# Fitting a nanobody to a mixed nonpolar and charged patch on Maf

The site considered here, on the septum formation protein Maf from Rhodobacterales, combines two kinds of chemistry. A loop presents proline, leucine and phenylalanine, while arginines, a lysine, an aspartate and a threonine lie around them. A binder has to cover nonpolar surface without stripping water from polar groups for which it offers no partner.

Target sequence: MLCADTTVALGRRILGKPADEAEARRFLDLLSGRRHRVYTAVAVKTGDTIRERLVESRVRMKPLFPTERDGYLATGDWQGKAGGYSIQGPAGAFIPWISGSYTAIVGLPMAETAQLLQAAGLRIWGAA

Starting nanobody (VHH, 117 residues): EVQLVESGGGLVQPGGSLRLSCAASGGTLSNSETGWFRQAPGKEREFVAAIRWYDGSTAYADSVKGRFTISADNSKNTAYLQMNSLKPEDTAVYYCAKIDLIGDDDWGQGTLVTVSS

Co-folded model of the target and the binder:
């Protein structure tokens, strides 16, 4: 069994999935023009054994002009996304820099996940 | 390449005003976004204000709304930050930068603003 969970943090503040557009707007206003952290936990369970990793990445969001913020909110892409945005979607236009793992920021740290799956005996590469 | 030079920092009493300048050379800012950022000792650098040169749109951090005004003069290739009603917590080194090019190492020397009685 494979599970992952992504958390967006601004200082000590945790930005989960917004409940509505007003909360998504508030999250974008908080993130605008600042650097935030994205933590992604991944766990692989086989039998009674649990293998897990925590991956930290840093993301800079450029200052958002009102038309950019409101235009992004109107797309609906913010729904169901920690921090109120998805780096894969239109909000990628707001992110000039990251440090860490792109796949972790998306929601599944592929490099770390591959290592955990191989440690659990799953062959991911190669035939034969 | 466009070069940005900050100026106008200094010592000012609480409640006072100060105007910062961000002058560009080696190109024009008319197709870009310029921002002011600040960093107080022991704190993370934070966004202050931004202006989009081609349509005049502005953005402000909540902590400075109503007190600071960013503007641009295309004929002088210069952006300004008018800081009114200054508070001790506004004390910081202020940086101007092109917003689309900001990385960890792209900061200039900045201009120091000290708000103290």
């Amino acid at each position: 069994m494979l599970c992952a969970d992504t958390t967006v943090a601004l200082g000590r503040r945790i930005l989960g999935k917004p409940a509505d557009e007003a909360e998504a707007r508030r999250f974008l206003d908080l993130l605008s023009g600042r650097r935030h952290r994205v933590y992604t936990a991944v766990a692989v369970k086989t039998g009674d054994t649990i293998r897990e990793r925590l991956v930290e990445s840093r993301v800079r969001m450029k200052p958002l002009f009102p038309t950019e913020r409101d235009g992004y909110l109107a797309t609906g892409d913010w729904q169901g996304k920690a921090g109120g945005y998805s780096i894969q979607g239109p909000a990628g236009a707001f992110i000039p820099w990251i440090s860490g793992s792109y796949t972790a920021i998306v929601g599944l740290p592929m490099a770390e996940t591959a290592q955990l799956l191989q440690a659990a005996g799953l062959r991911i590469w190669g035939a034969a | 390449e466009v070069q940005l030079v900050e100026s106008g920092g200094g010592l000012v009493q609480p409640g006072g005003s100060l105007r910062l300048s961000c002058a560009a050379s080696g190109g024009t800012l008319s197709n870009s976004e310029t921002g002011w950022f600040r960093q107080a000792p022991g704190k993370e650098r934070e966004f202050v204000a931004a202006i989009r040169w081609y349509d005049g749109s502005t953005a402000y951090a909540d902590s400075v709304k109503g007190r600071f005004t960013i503007s641009a003069d295309n004929s002088k290739n210069t952006a300004y930050l008018q800081m009114n009603s200054l508070k001790p917590e506004d004390t910081a080194v202020y940086y101007c930068a092109k917003i689309d090019l900001i990385g960890d190492d792209d900061w200039g020397q900045g201009t120091l603003v000290t708000v103290s009685s």

All structures and binding effects below are computed, and none is measured. Numbering runs sequentially along each chain and follows no antibody scheme. Each mutant is built on the best design so far, the incumbent, and compared with it. Every swap is in the binder.

## 1. A59->Y + I99->V

A59 in CDR2 gains a phenol ring, and I99 in CDR3 loses a carbon. Neither has assignable contacts, because the starting design has no reliable placement on Maf. Carrying these swaps, the binder is predicted to attach less firmly. The mutant cannot be placed reliably either, so contacts do not explain the loss, and the starting design remains the incumbent.

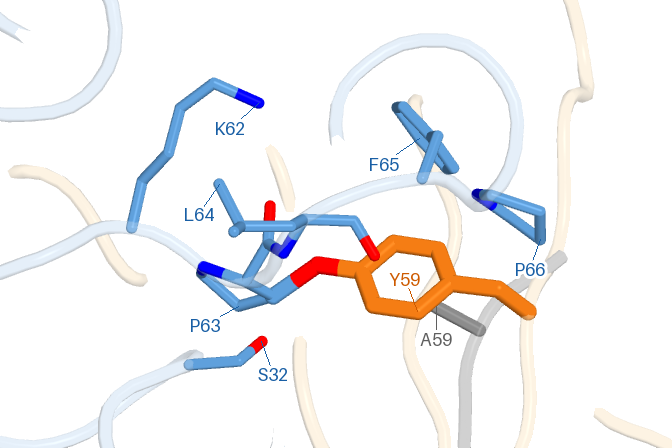
A59->Y with target S32 and K62 through P66; close-ups show the old side chain in gray, the new one in orange and target residues in blue. Dashes in these pictures mark polar contacts in a single prediction; the text goes by what most predictions agree on, which may be fewer bonds.

## 2. A50->Y + R52->S

Within CDR2, a small alanine becomes aromatic and a long, cationic arginine becomes a short alcohol. The partners of both old residues are unknown. If the pair is introduced, the computed verdict for binding is impairment. No dependable pose emerges, the two effects cannot be separated, and both swaps are dropped.

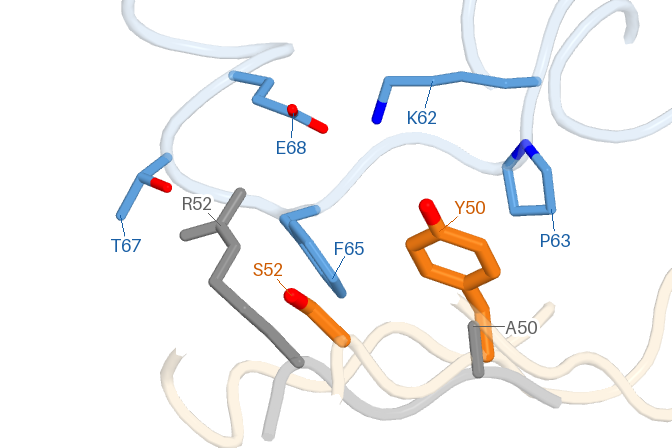
A50->Y + R52->S with target K62, P63, F65, T67 and E68.

## 3. R52->K + D104->Y

Lysine keeps the positive charge of R52 in CDR2, while tyrosine removes the negative charge of D104 in CDR3. Neither old residue has defined contacts. Predicted affinity is diminished versus the incumbent. The binding geometry stays unresolved and gives no reason to blame one swap over the other.

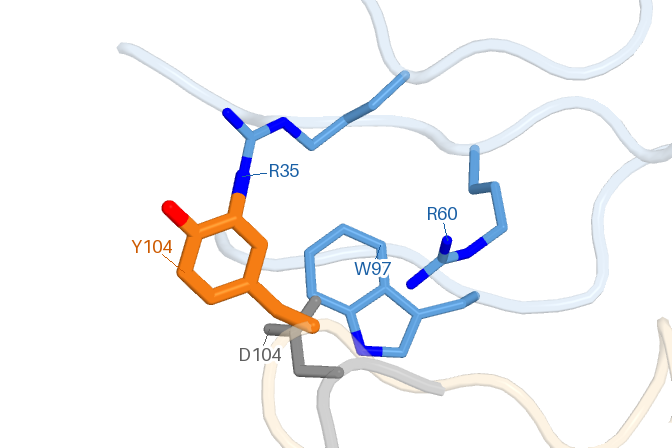
D104->Y with target R35, R60 and W97.

## 4. E33->L + I102->L

Leucine replaces both the acidic E33 in CDR1 and its own isomer I102 in CDR3, again with no established contacts to compare. This variant is expected to associate with Maf less readily than the incumbent. It also lacks a trustworthy pose, so the cause is open.

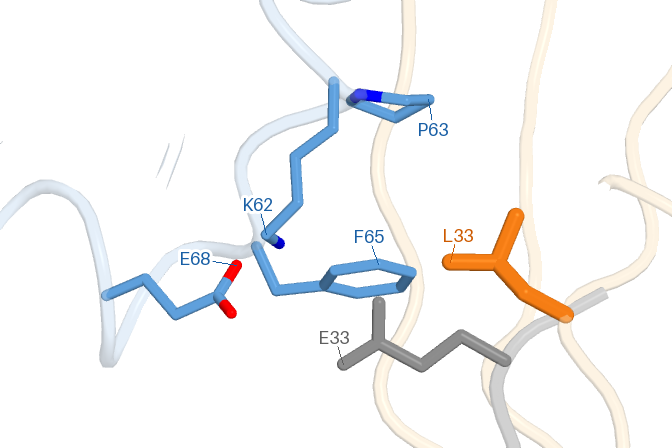
E33->L with target K62, P63, F65 and E68.

## 5. R52->M

R52 in CDR2, its partners still undefined, changes alone to a side chain that is long and flexible but uncharged. With methionine here, the binder is predicted to hold the target less firmly. There is no settled complex to inspect, but this single swap suggests that arginine's guanidinium group supplies something a nonpolar chain cannot.

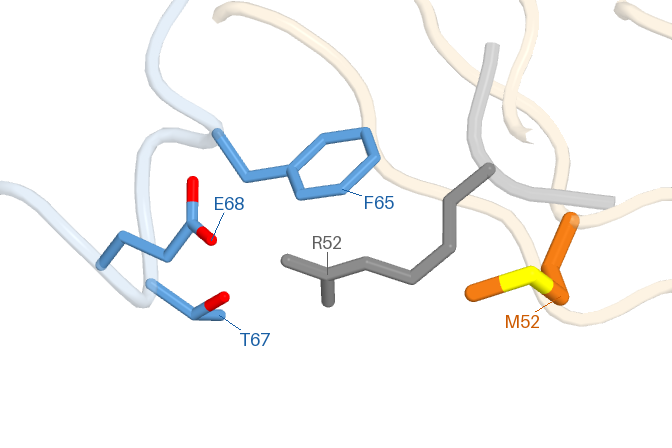
R52->M with target F65, T67 and E68.

## 6. Y54->R

The aromatic Y54 in CDR2, which has no assignable contacts, becomes a cationic arginine. The computed verdict on this swap is improved binding, and the mutant becomes the incumbent.

The binder now has a pose that can be interpreted, yet R54 makes no persistent contact with Maf. Its contacts therefore do not explain the gain. An indirect effect on the shape or preferred orientation of CDR2 is possible.

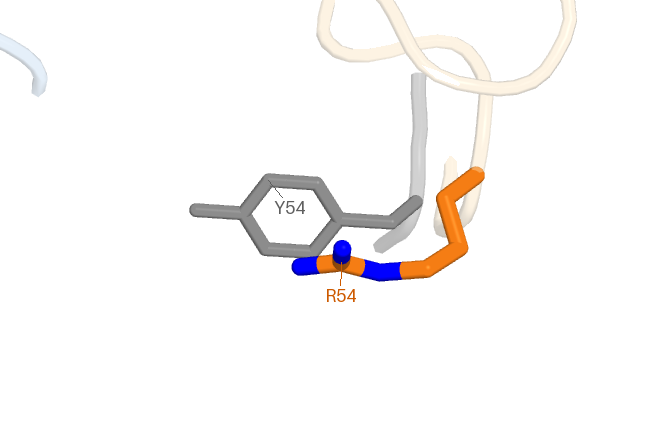
Y54->R, with no target residue near enough to draw.

## 7. S57->E

S57 in CDR2 rests against target F65. Glutamate lengthens the side chain and adds a negative charge. Predicted affinity improves over the incumbent, and E57 is carried forward.

E57 lies along target F65, P66 and T67 and hydrogen-bonds to both the backbone and the side chain of T67. Binder R52 also gains a hydrogen bond to that threonine. Target P66 and T67 begin a helix, where backbone NH groups typically lack partners and a carboxylate is well suited. Glutamate probably reaches donors that serine is too short to use.

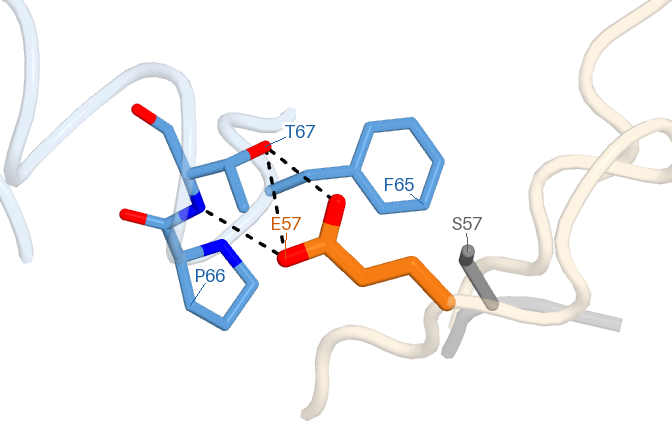
S57->E with target F65, P66 and T67.

## 8. E57->V

Short, branched valine replaces the CDR2 glutamate that spans target F65, P66 and T67 and hydrogen-bonds to T67. Carrying E57->V, the binder is predicted to attach far less firmly. It no longer settles into a credible pose. Valine's side chain cannot form hydrogen bonds, which suggests that the polar attachment at target T67 helps to locate the whole nanobody.

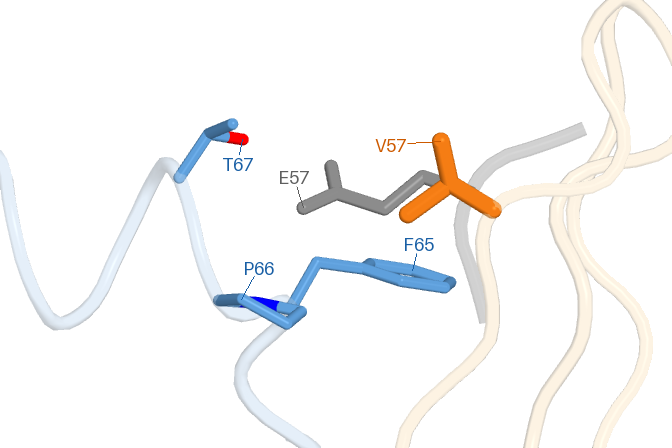
E57->V with target F65, P66 and T67.

## 9. E57->Q

Glutamine offers a neutral side chain of nearly the same shape as E57, which touches target F65 and P66 and bonds to T67. If it is introduced, the modelled result is impaired binding, so E57 stays.

Q57 reproduces the packing and the hydrogen bonds to target T67. Elsewhere, binder F37 loses contact with target P63, and binder D104 loses its salt bridge to target R60. Charge seems to matter in addition to shape, perhaps because a carboxylate accepts stronger hydrogen bonds than an amide.

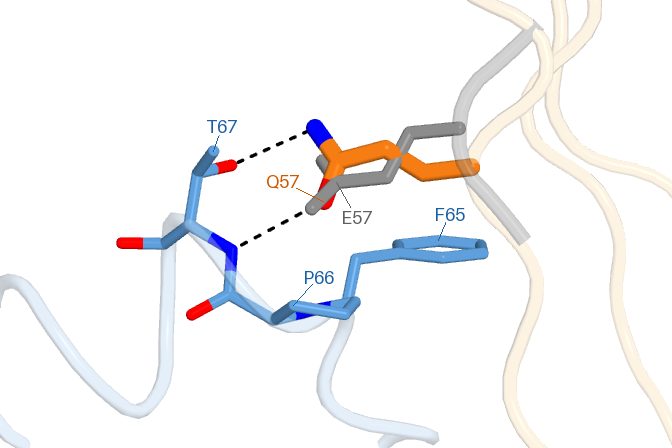
E57->Q with target F65, P66 and T67.

## 10. I51->W + I99->T

I51 in CDR2 only grazes target F65 and becomes a bulky tryptophan. I99 in CDR3 sits against target P63 and becomes a smaller, polar threonine. Computed affinity rises above the incumbent's, and both swaps are kept.

W51 still only grazes target F65, and T99 still meets target P63, so the contacts leave the gain unexplained. Better support for the binder's own loops is conceivable, but neither swap can be credited alone.

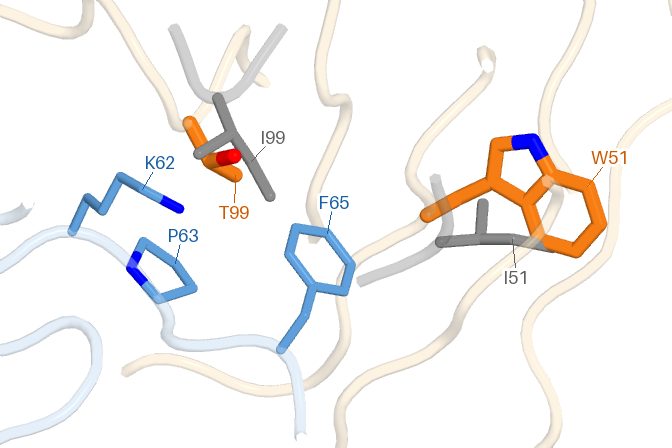
I51->W + I99->T with target K62, P63 and F65.

## 11. T58->A + I102->Q

T58 in CDR2 brushes target F65 and P66, and I102 in CDR3 is in marginal contact with target R60. The variant with alanine and glutamine at these positions is expected to associate about as readily as the incumbent, which stays in place.

A58 keeps the same light contacts, and Q102 leans on target W97. Binder framework residue K65 comes close to the like-charged target R69. New packing and new repulsion may offset each other, or both may count for little.

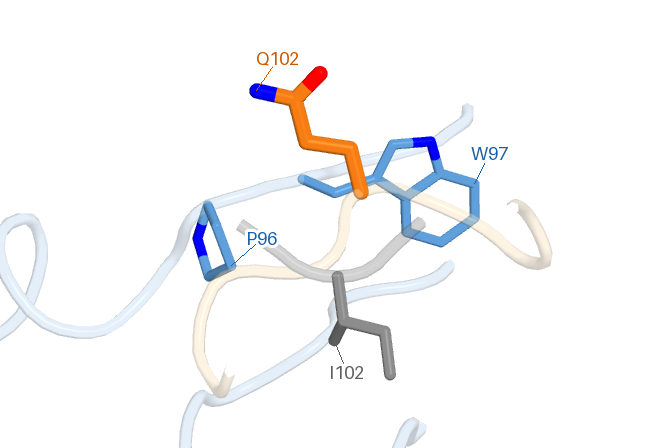
I102->Q with target P96 and W97, the old binder laid onto the new pose.

## 12. R52->H

R52 in CDR2 lies against target F65 and hydrogen-bonds to target T67. Histidine is shorter and mostly neutral. With this swap, the binder is predicted to grip much less firmly.

H52 still touches target F65, but the bond to T67 is gone. Arginine's reach, charge and hydrogen-bond donors probably contribute together. This fits the earlier loss with methionine, and also those with serine and lysine, although these two came with other swaps.

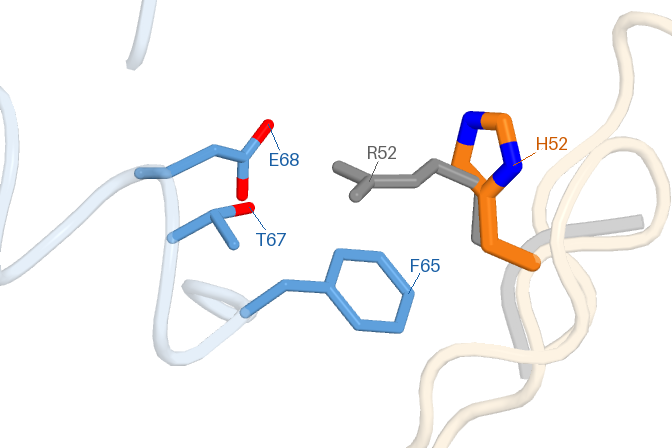
R52->H with target F65, T67 and E68.

## 13. E57->K

Lysine reverses the charge of E57, the CDR2 residue that covers target F65 and P66 and bonds to T67. The computed verdict for binding is severe impairment. The nanobody adopts a different pose, in which K57 has no lasting contact with Maf. An ammonium group cannot accept hydrogen bonds and is poorly suited to the start of a helix, so the attachment at target T67 probably cannot form.

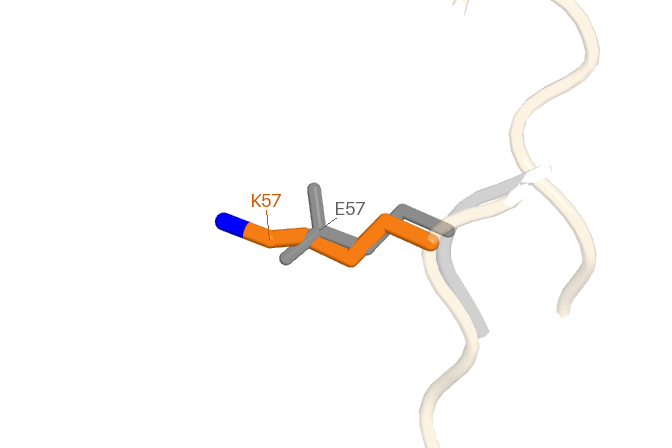
E57->K with the old binder laid onto the new pose and no target residue near enough to draw.

## 14. E57->S

This swap restores the original serine in a binder that now carries W51 and T99, replacing the glutamate that engages target F65, P66 and T67. Predicted affinity falls below the incumbent's.

S57 reaches only target F65. Binder R52 gives up its hydrogen bond to target T67 and forms a salt bridge with target E68, while binder K65 approaches the like-charged target R69. The new salt bridge apparently does not make up for these changes, and glutamate is again preferred to serine.

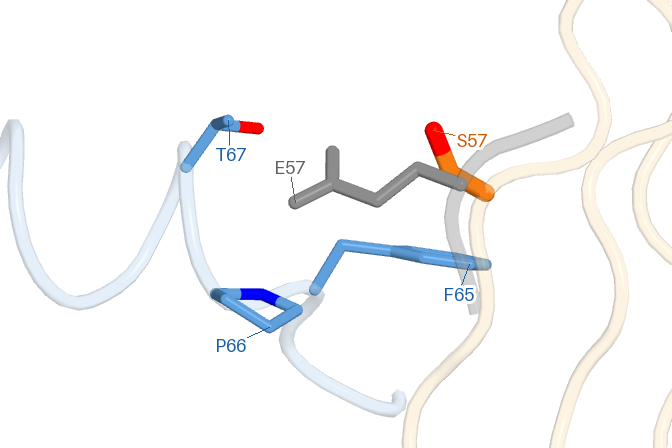
E57->S with target F65, P66 and T67.

## 15. G103->D + D104->V

In CDR3, G103 just skims target R60, and D104 forms salt bridges with target R35 and R60. The swaps move the acid back by a position and put valine in its place. This variant is predicted to associate more readily than the incumbent and replaces it.

The pose shifts, and neither D103 nor V104 keeps a stable target contact. Binder L101 gains packing against target P63, and binder K65 forms a salt bridge with target D29, though it also nears target R69. Binder E33 loses both a salt bridge to target K62 and an unfavorable approach to target E68, and binder F37 leaves target P63. The benefit may come from this overall reseating, and it cannot be assigned to either swap. Salt bridges seen in a model can evidently be dispensable.

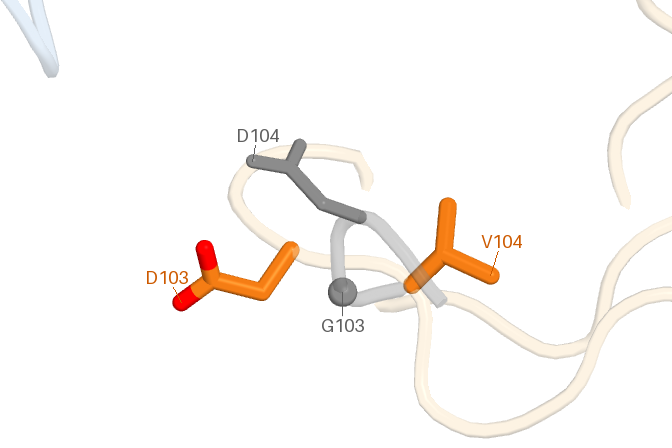
G103->D + D104->V with the old binder laid onto the new pose and no target residue near enough to draw.

## The resulting design and what the site favors

The best design overall is mutant 15, which carries I51->W + Y54->R + S57->E + I99->T + G103->D + D104->V. It is predicted to bind far better than the starting nanobody, and its interface is modelled with confidence.

Final sequence: EVQLVESGGGLVQPGGSLRLSCAASGGTLSNSETGWFRQAPGKEREFVAAWRWRDGETAYADSVKGRFTISADNSKNTAYLQMNSLKPEDTAVYYCAKTDLIDVDDWGQGTLVTVSS

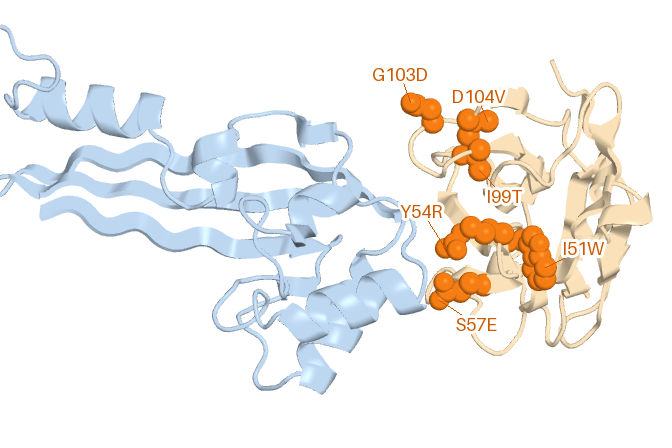
The whole final complex, with the target in pale blue, the binder in pale orange and side chains that differ from the start as orange spheres.

The predictions favor a binder that surrounds target F65, here with the small A50 and A59, the longer E33, R52 and E57, and the nonpolar L101. Binder L101 and framework F47 cover target P63, and F47 also meets target G33. At the edges, binder I102 lies against target K62 and P96 and hydrogen-bonds through its backbone to target R60, while binder K65 pairs with target D29.

The clearest computed preferences are in CDR2. Position 57 favors a carboxylate long enough to reach the backbone and hydroxyl of target T67. Glutamine and serine do worse there, and valine and lysine far worse. Position 52 favors arginine against target F65 over methionine or histidine, although its hydrogen bond to T67 is not evident in the final complex.

The predictions also favor keeping binder R54, W51 with T99, and D103 with V104, whose benefits may be indirect. They give no support to tyrosine at binder positions 50 or 59, though each is tested only alongside another swap. Above all, they argue against replacing the charged ends of E57 and R52 to rely on packing around target F65 alone.